Engineer: A lysine stands out at this site, set in a loop between a threonine and a histidine. It belongs to our target, the ferredoxin subunit of methanesulfonate monooxygenase from Pseudomonadota.

The target sequence is: MNADDPTWSKLCSLAELKEDALHPMEIDGIPVLVVNGRDKRLVIPRSCPHMANSLAEGAFDGHVLTCTKHLWQWSIDEGGEPVGMAEAPLLCYETLESNGELFCRAATELKYEHEDDDA

The starting binder, a nanobody numbered sequentially along its chain, is: QVQLQESGGGLVQAGGSLRLSCVASGRTLSENTEVWFRQAPGKERKFVAAIKEDFEIYAESVKGRFTISRDNAKNTVHLQMNSLKPEDTAVYYCHSNDDDTDDDYWGKGTQVTVSS

Analyst: That lysine is the target's K69. Every structure here is computed, and every verdict on binding comes from a prediction, not a measurement. The model cannot place the starting nanobody on the target with confidence.

Engineer: The first round is D99S, in the binder's CDR3. What happens?

Analyst: Predicted affinity is about unchanged. Serine removes a negative charge, but neither version docks convincingly, so there are no contacts to compare. The starting design remains the current lead.

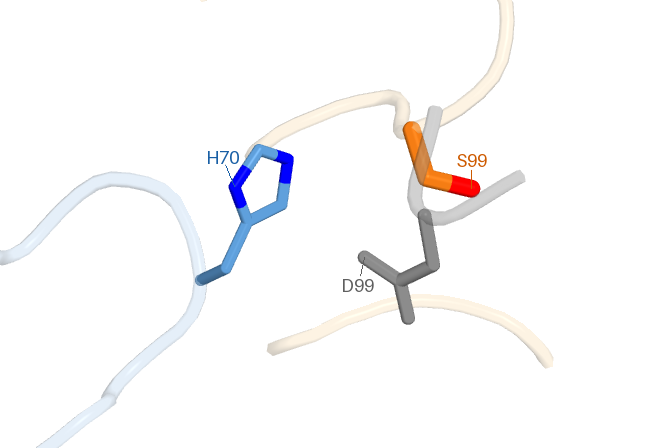
Close-up of D99S with the target's H70, showing the old side chain in gray, the new one in orange and the target in blue. The close-ups each come from a single predicted structure, whose polar contacts are dashed; the text goes by what most predictions agree on, which may be fewer bonds.

Engineer: What about its neighbor, with D98L?

Analyst: That design is more likely to bind, by the model, and becomes the current lead. A credible pose appears, with L98 just grazing the target's K69. So faint a contact explains little; exchanging a charge for a hydrophobic side chain may instead help this acidic loop settle.

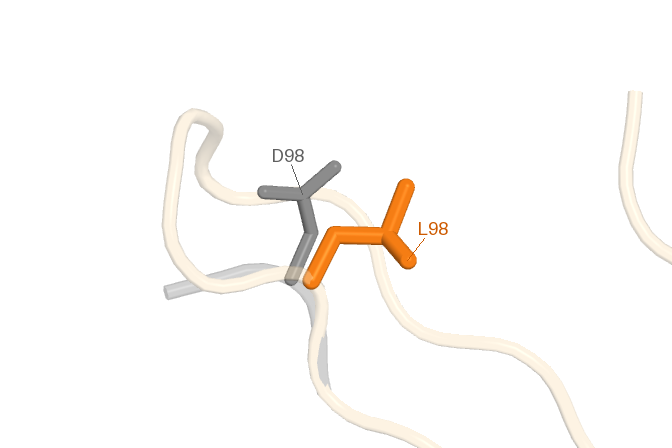
Close-up of D98L, with the old binder laid onto the new pose.

Engineer: And D103G, further along CDR3?

Analyst: Predicted affinity falls. D103 only brushes the target's K69, yet with glycine the pose becomes uncertain again. The aspartate may offer a favorable charge near the lysine or support the loop's shape. It stays.

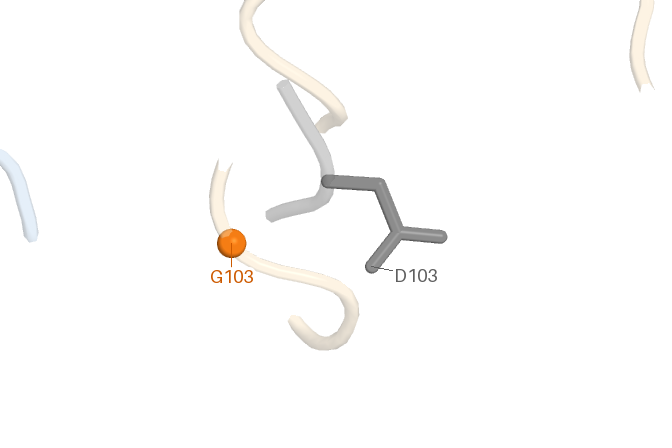
Close-up of D103G, with no target residue near enough to draw.

Engineer: How does D99Y compare with the current lead?

Analyst: It is about equally likely to bind, by the model. D99 hydrogen-bonds to the target's H70, whereas tyrosine finds no lasting partner. Meanwhile the binder's K52, F55 and I57 gain packing against the target's M85, Q73 and A59, respectively, which may offset the loss. The mutation is not kept.

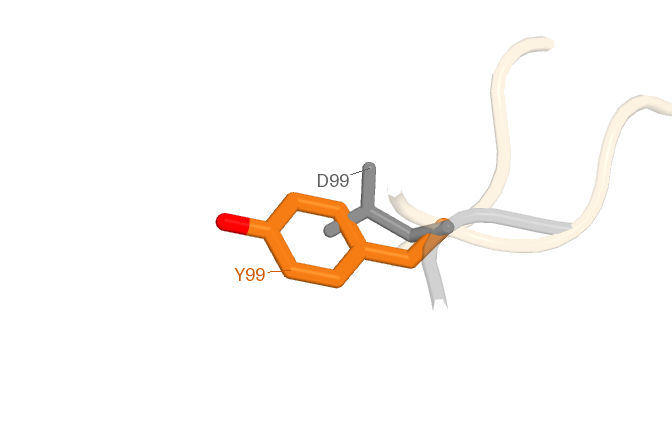
Close-up of D99Y, with the old binder laid onto the new pose.

Engineer: What does N97T do, near the start of CDR3?

Analyst: Predicted affinity rises, so it joins D98L in the current lead. Asparagine hydrogen-bonds to the backbone of the target's T68 and rests against K69; threonine lies against both K69 and H70. The binder's F37 also gains packing on T68, and its D102 backbone bonds to K69, although D99 loses its bond to H70. The compact, branched side chain seems to seat this target loop better.

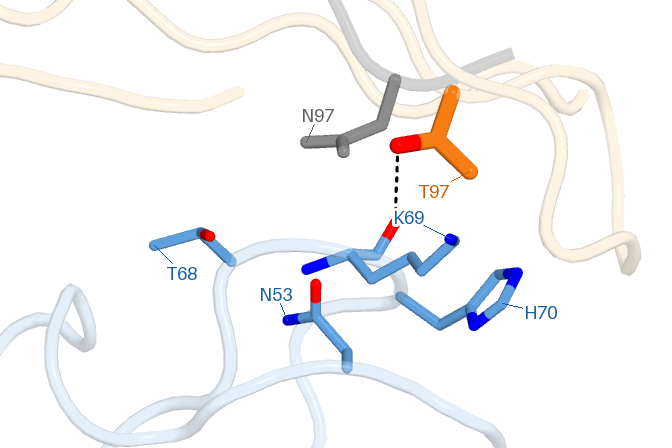
Close-up of N97T with the target's N53, T68, K69 and H70.

Engineer: And T97A at that same position?

Analyst: Predicted affinity holds about level. Alanine keeps the contact with the target's K69 but loses H70. The binder's T33 and L98 backbone pick up H70 instead, and its D104 meets K69, so neighbors apparently compensate. T97 stays.

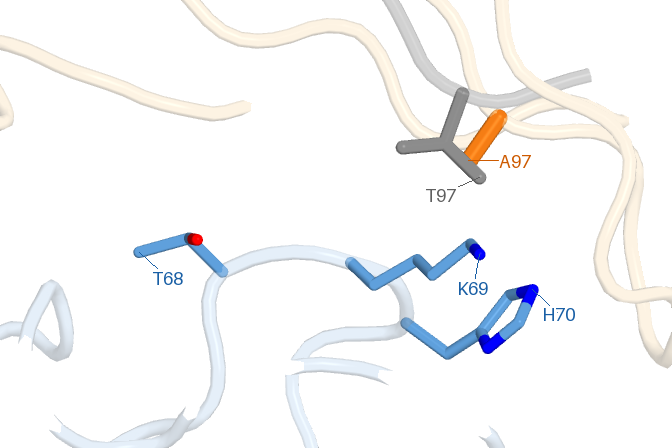
Close-up of T97A with the target's T68, K69 and H70.

Engineer: Over in CDR1, what comes of T33S?

Analyst: The result is a poorer predicted binder. T33 hydrogen-bonds to the backbone of the target's K69 and sits against K69 and L71. Serine, lacking the methyl group, keeps only the L71 contact. The binder's I57 also replaces its F55 against L71. Threonine is retained.

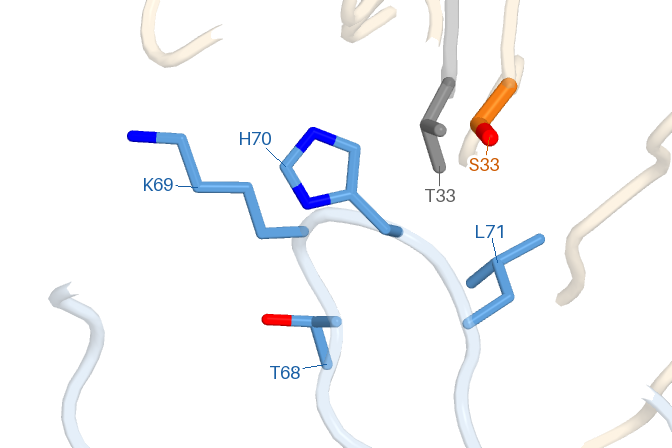
Close-up of T33S with the target's T68, K69, H70 and L71.

Engineer: Back in CDR3, how does D100L fare?

Analyst: Predicted affinity decreases, and the mutation is dropped. Aspartate lightly touches the target's H50, M51 and H70, while leucine makes no consistent contact. A small polar group plausibly suits those histidines better than a hydrocarbon does.

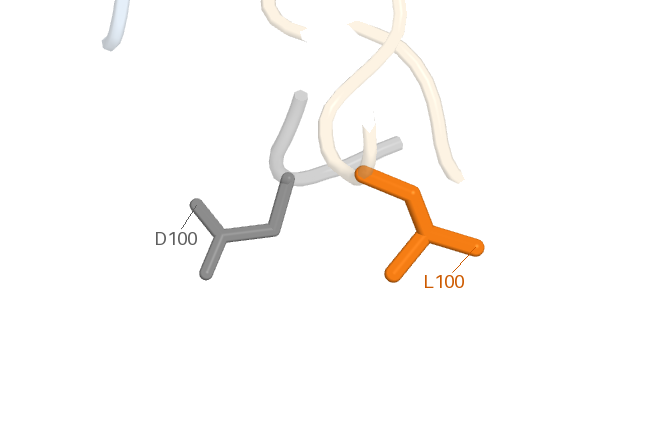
Close-up of D100L, with the old binder laid onto the new pose.

Engineer: What about I57L, in CDR2?

Analyst: This is expected to be a stronger binder, and it becomes the current lead. Both side chains lie against the target's T66, on a strand, so the contacts don't explain the gain. Leucine branches further from the backbone, which may give a more comfortable fit.

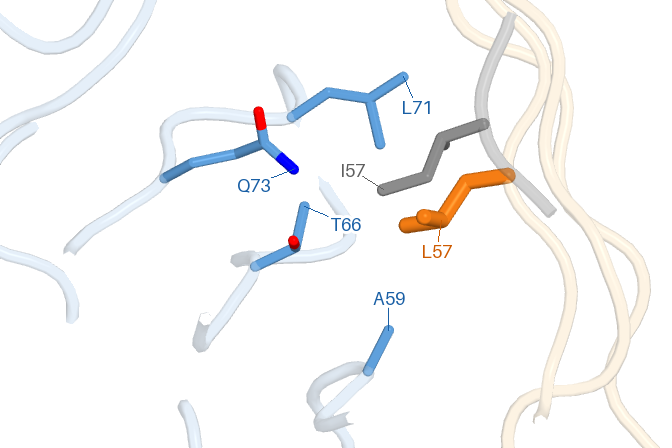
Close-up of I57L with the target's A59, T66, L71 and Q73.

Engineer: With L57 in place, what does T33S do?

Analyst: Predicted affinity falls again, so T33 stays. This time serine preserves the hydrogen bond to the target's K69 backbone, along with the L71 contact, but still loses the packing against K69. That loss is common to both rounds, which suggests threonine's methyl group matters in its own right.

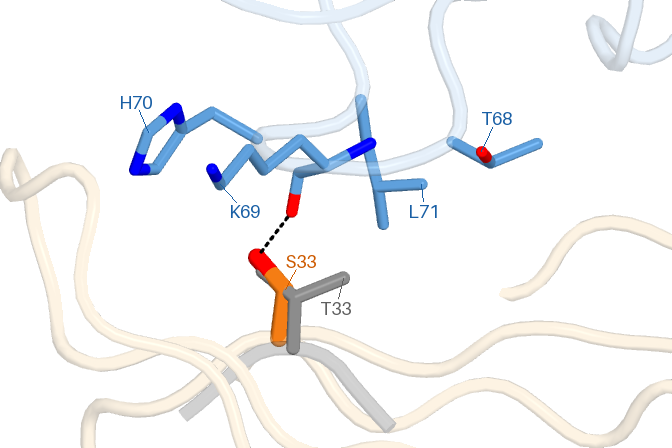
Close-up of T33S with the target's T68, K69, H70 and L71.

Engineer: And L98E, in CDR3?

Analyst: It is less likely to bind, by the model. L98 has no persistent target contact here, and E98 actually adds a backbone hydrogen bond to the target's H70, so contacts don't account for the drop. Since both aspartate and glutamate trail leucine, negative charge may be unwelcome at this point in the loop. L98 is kept.

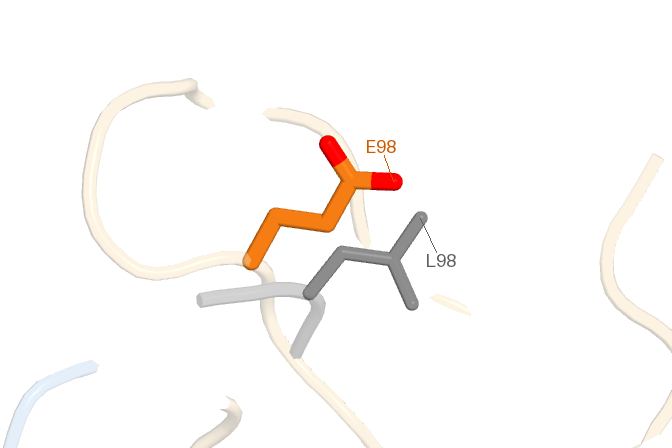
Close-up of L98E, with no target residue near enough to draw.

Engineer: How about T101N, in the same loop?

Analyst: That is expected to be a weaker binder, and it is set aside. Either residue hydrogen-bonds to the target's H70 through its own backbone. With the contact unchanged, the cause is unclear, though branched threonine may hold the loop in a more suitable shape.

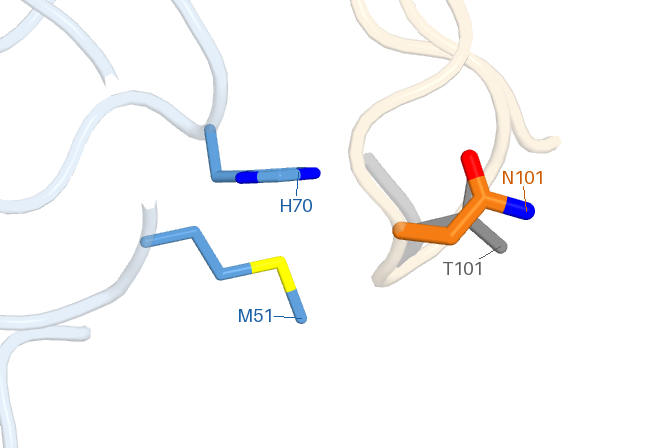
Close-up of T101N with the target's M51 and H70.

Engineer: Returning to CDR2, what does L57M give?

Analyst: A poorer predicted binder, so leucine remains. Methionine still reaches the target's T66, just as leucine and isoleucine do. All are hydrophobic, so I infer that shape decides here, and methionine's flexible chain may cost more to hold in place.

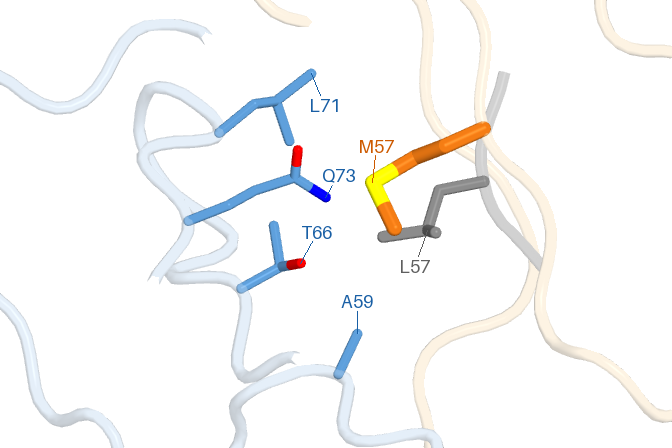
Close-up of L57M with the target's A59, T66, L71 and Q73.

Engineer: What happens with D99G, in CDR3?

Analyst: Predicted affinity increases, and G99 enters the current lead. Both aspartate and glycine merely skim the target's H70. The difference lies further along, where the binder's D104 forms a salt bridge with the target's K69. Glycine allows backbone angles that other residues resist, and may let the loop bring those charges together.

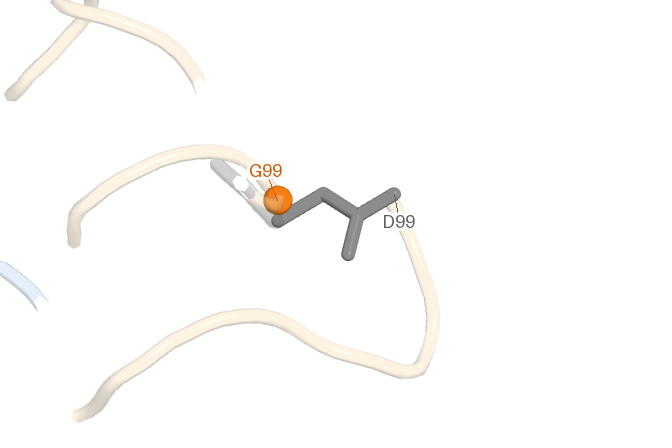
Close-up of D99G, with no target residue near enough to draw.

Engineer: And G99L from there?

Analyst: The design is less likely to bind, by the model. Leucine loses the faint contact with H70, and the pose moves. The binder's V35, F37 and E44 now meet the target's L71, A59 and A21, respectively. But its T33 loses both hydrogen bond and packing with K69, and its R45 loses a salt bridge to the target's E57. The new packing seems a poor trade, and glycine stays.

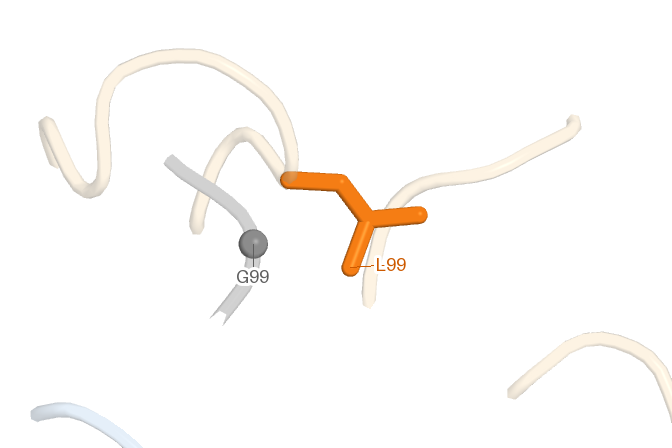
Close-up of G99L, with no target residue near enough to draw.

Engineer: What does T101N do alongside G99?

Analyst: Once more, predicted affinity decreases. The backbone bond to the target's H70 survives, again leaving the drop unexplained. The preference for threonine holds in both versions of the loop, and T101 is retained.

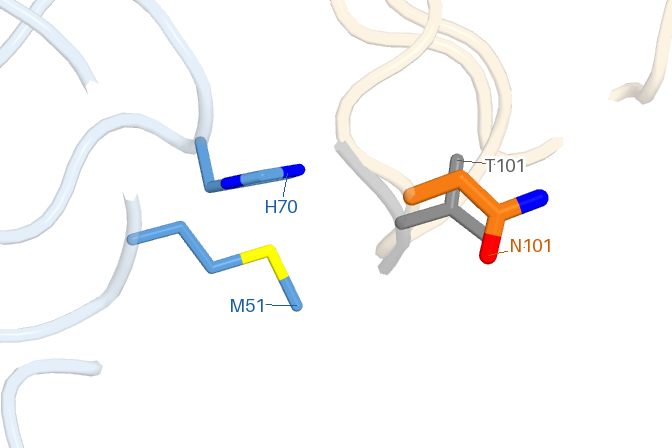
Close-up of T101N with the target's M51 and H70.

Engineer: How does E56I, in CDR2, turn out?

Analyst: It is neither a better nor a poorer predicted binder. Glutamate and isoleucine both lack a regular target contact, which probably explains why such different chemistry matters so little. The current lead keeps E56.

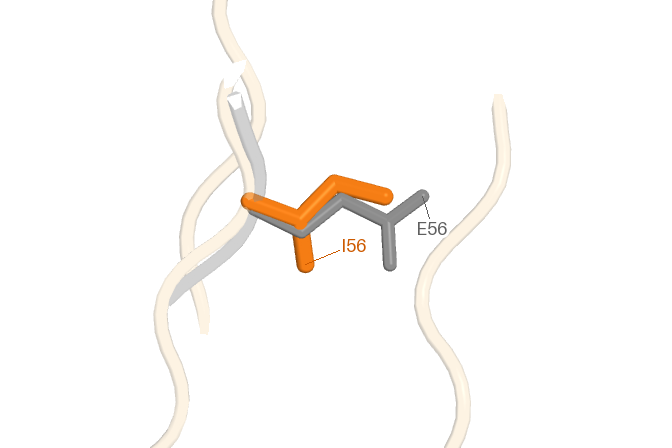
Close-up of E56I, with no target residue near enough to draw.

Engineer: And D100F, in CDR3?

Analyst: Predicted affinity falls. In the current lead, D100 hydrogen-bonds to the target's H50. Phenylalanine cannot replace that bond and only grazes M51 and H70. Together with the leucine result, this suggests the spot favors a polar partner over hydrophobic bulk. D100 stays.

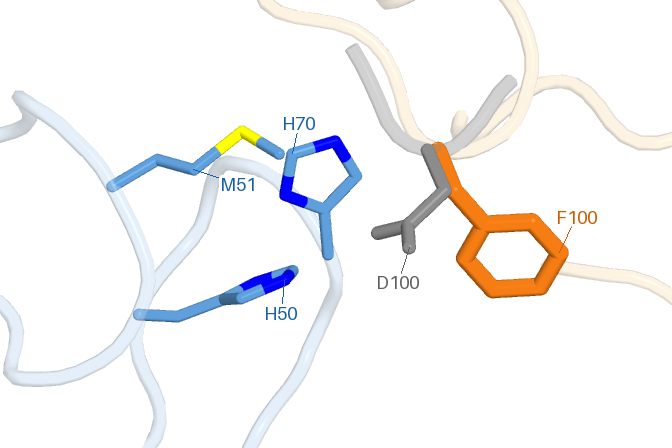
Close-up of D100F with the target's H50, M51 and H70.

Engineer: What about G99Y?

Analyst: It is expected to be a weaker binder and is not kept. Tyrosine makes no dependable contact where glycine skims H70. The binder also loses F47's packing against the target's T68, T97's hydrogen bond to the K69 backbone, and D104's salt bridge with K69. Tyrosine roughly matches aspartate in the earlier round but trails glycine here, consistent with a benefit from glycine's small size or flexibility.

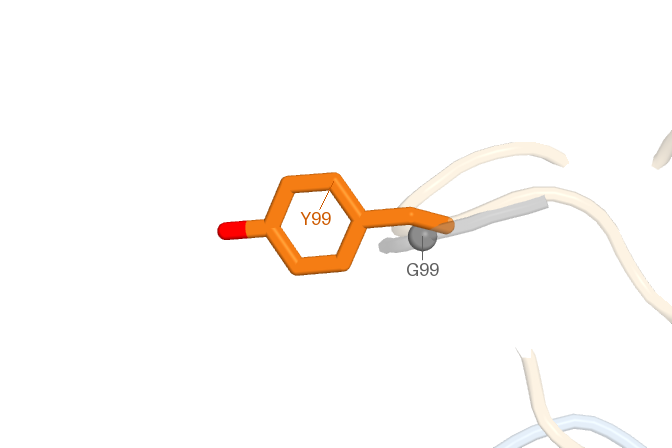
Close-up of G99Y, with no target residue near enough to draw.

Engineer: Which design comes out best overall?

Analyst: The one carrying I57L+N97T+D98L+D99G. It is a far better predicted binder than the start, and the model is confident of its interface.

Its sequence is: QVQLQESGGGLVQAGGSLRLSCVASGRTLSENTEVWFRQAPGKERKFVAAIKEDFELYAESVKGRFTISRDNAKNTVHLQMNSLKPEDTAVYYCHSTLGDTDDDYWGKGTQVTVSS

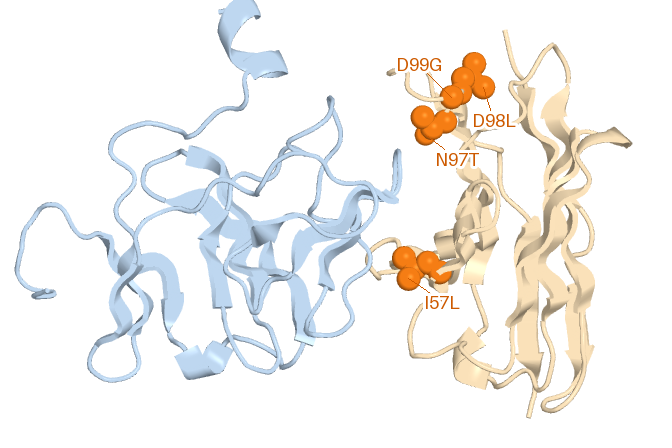
The whole final complex, with the target in pale blue, the binder in pale orange and the side chains that differ from the start as orange spheres.

Engineer: So what does this target want from a binder?

Analyst: The predictions favor a close grip on the target loop around K69 and H70. The binder's T33 and T97 press against K69 and hydrogen-bond to its backbone, while D104 pairs with its charge and the D102 backbone adds a hydrogen bond. D100 and the T101 backbone bond to the target's H50 and H70, respectively. That points to threonine at binder positions 33 and 101, a compact threonine or alanine at 97, and aspartate at 100 and 104. Leucine at 98, glycine at 99 and aspartate at 103 appear to help indirectly.

Around that loop, the model favors hydrophobic packing: the binder's F37 and F47 on the target's T68, F47 also on A59, A50 and F55 on L71, the K52 side chain on M85, and L57 on T66. Of these positions only 57 is varied, and leucine is preferred to isoleucine or methionine. The binder's R45 adds a salt bridge to the target's E57, while its E60 sits near the target's D61, a possible repulsion that no round tests.

The predictions argue against serine at binder position 33, acidic residues at 98, bulky residues in place of G99 or D100, asparagine at 101 and glycine at 103.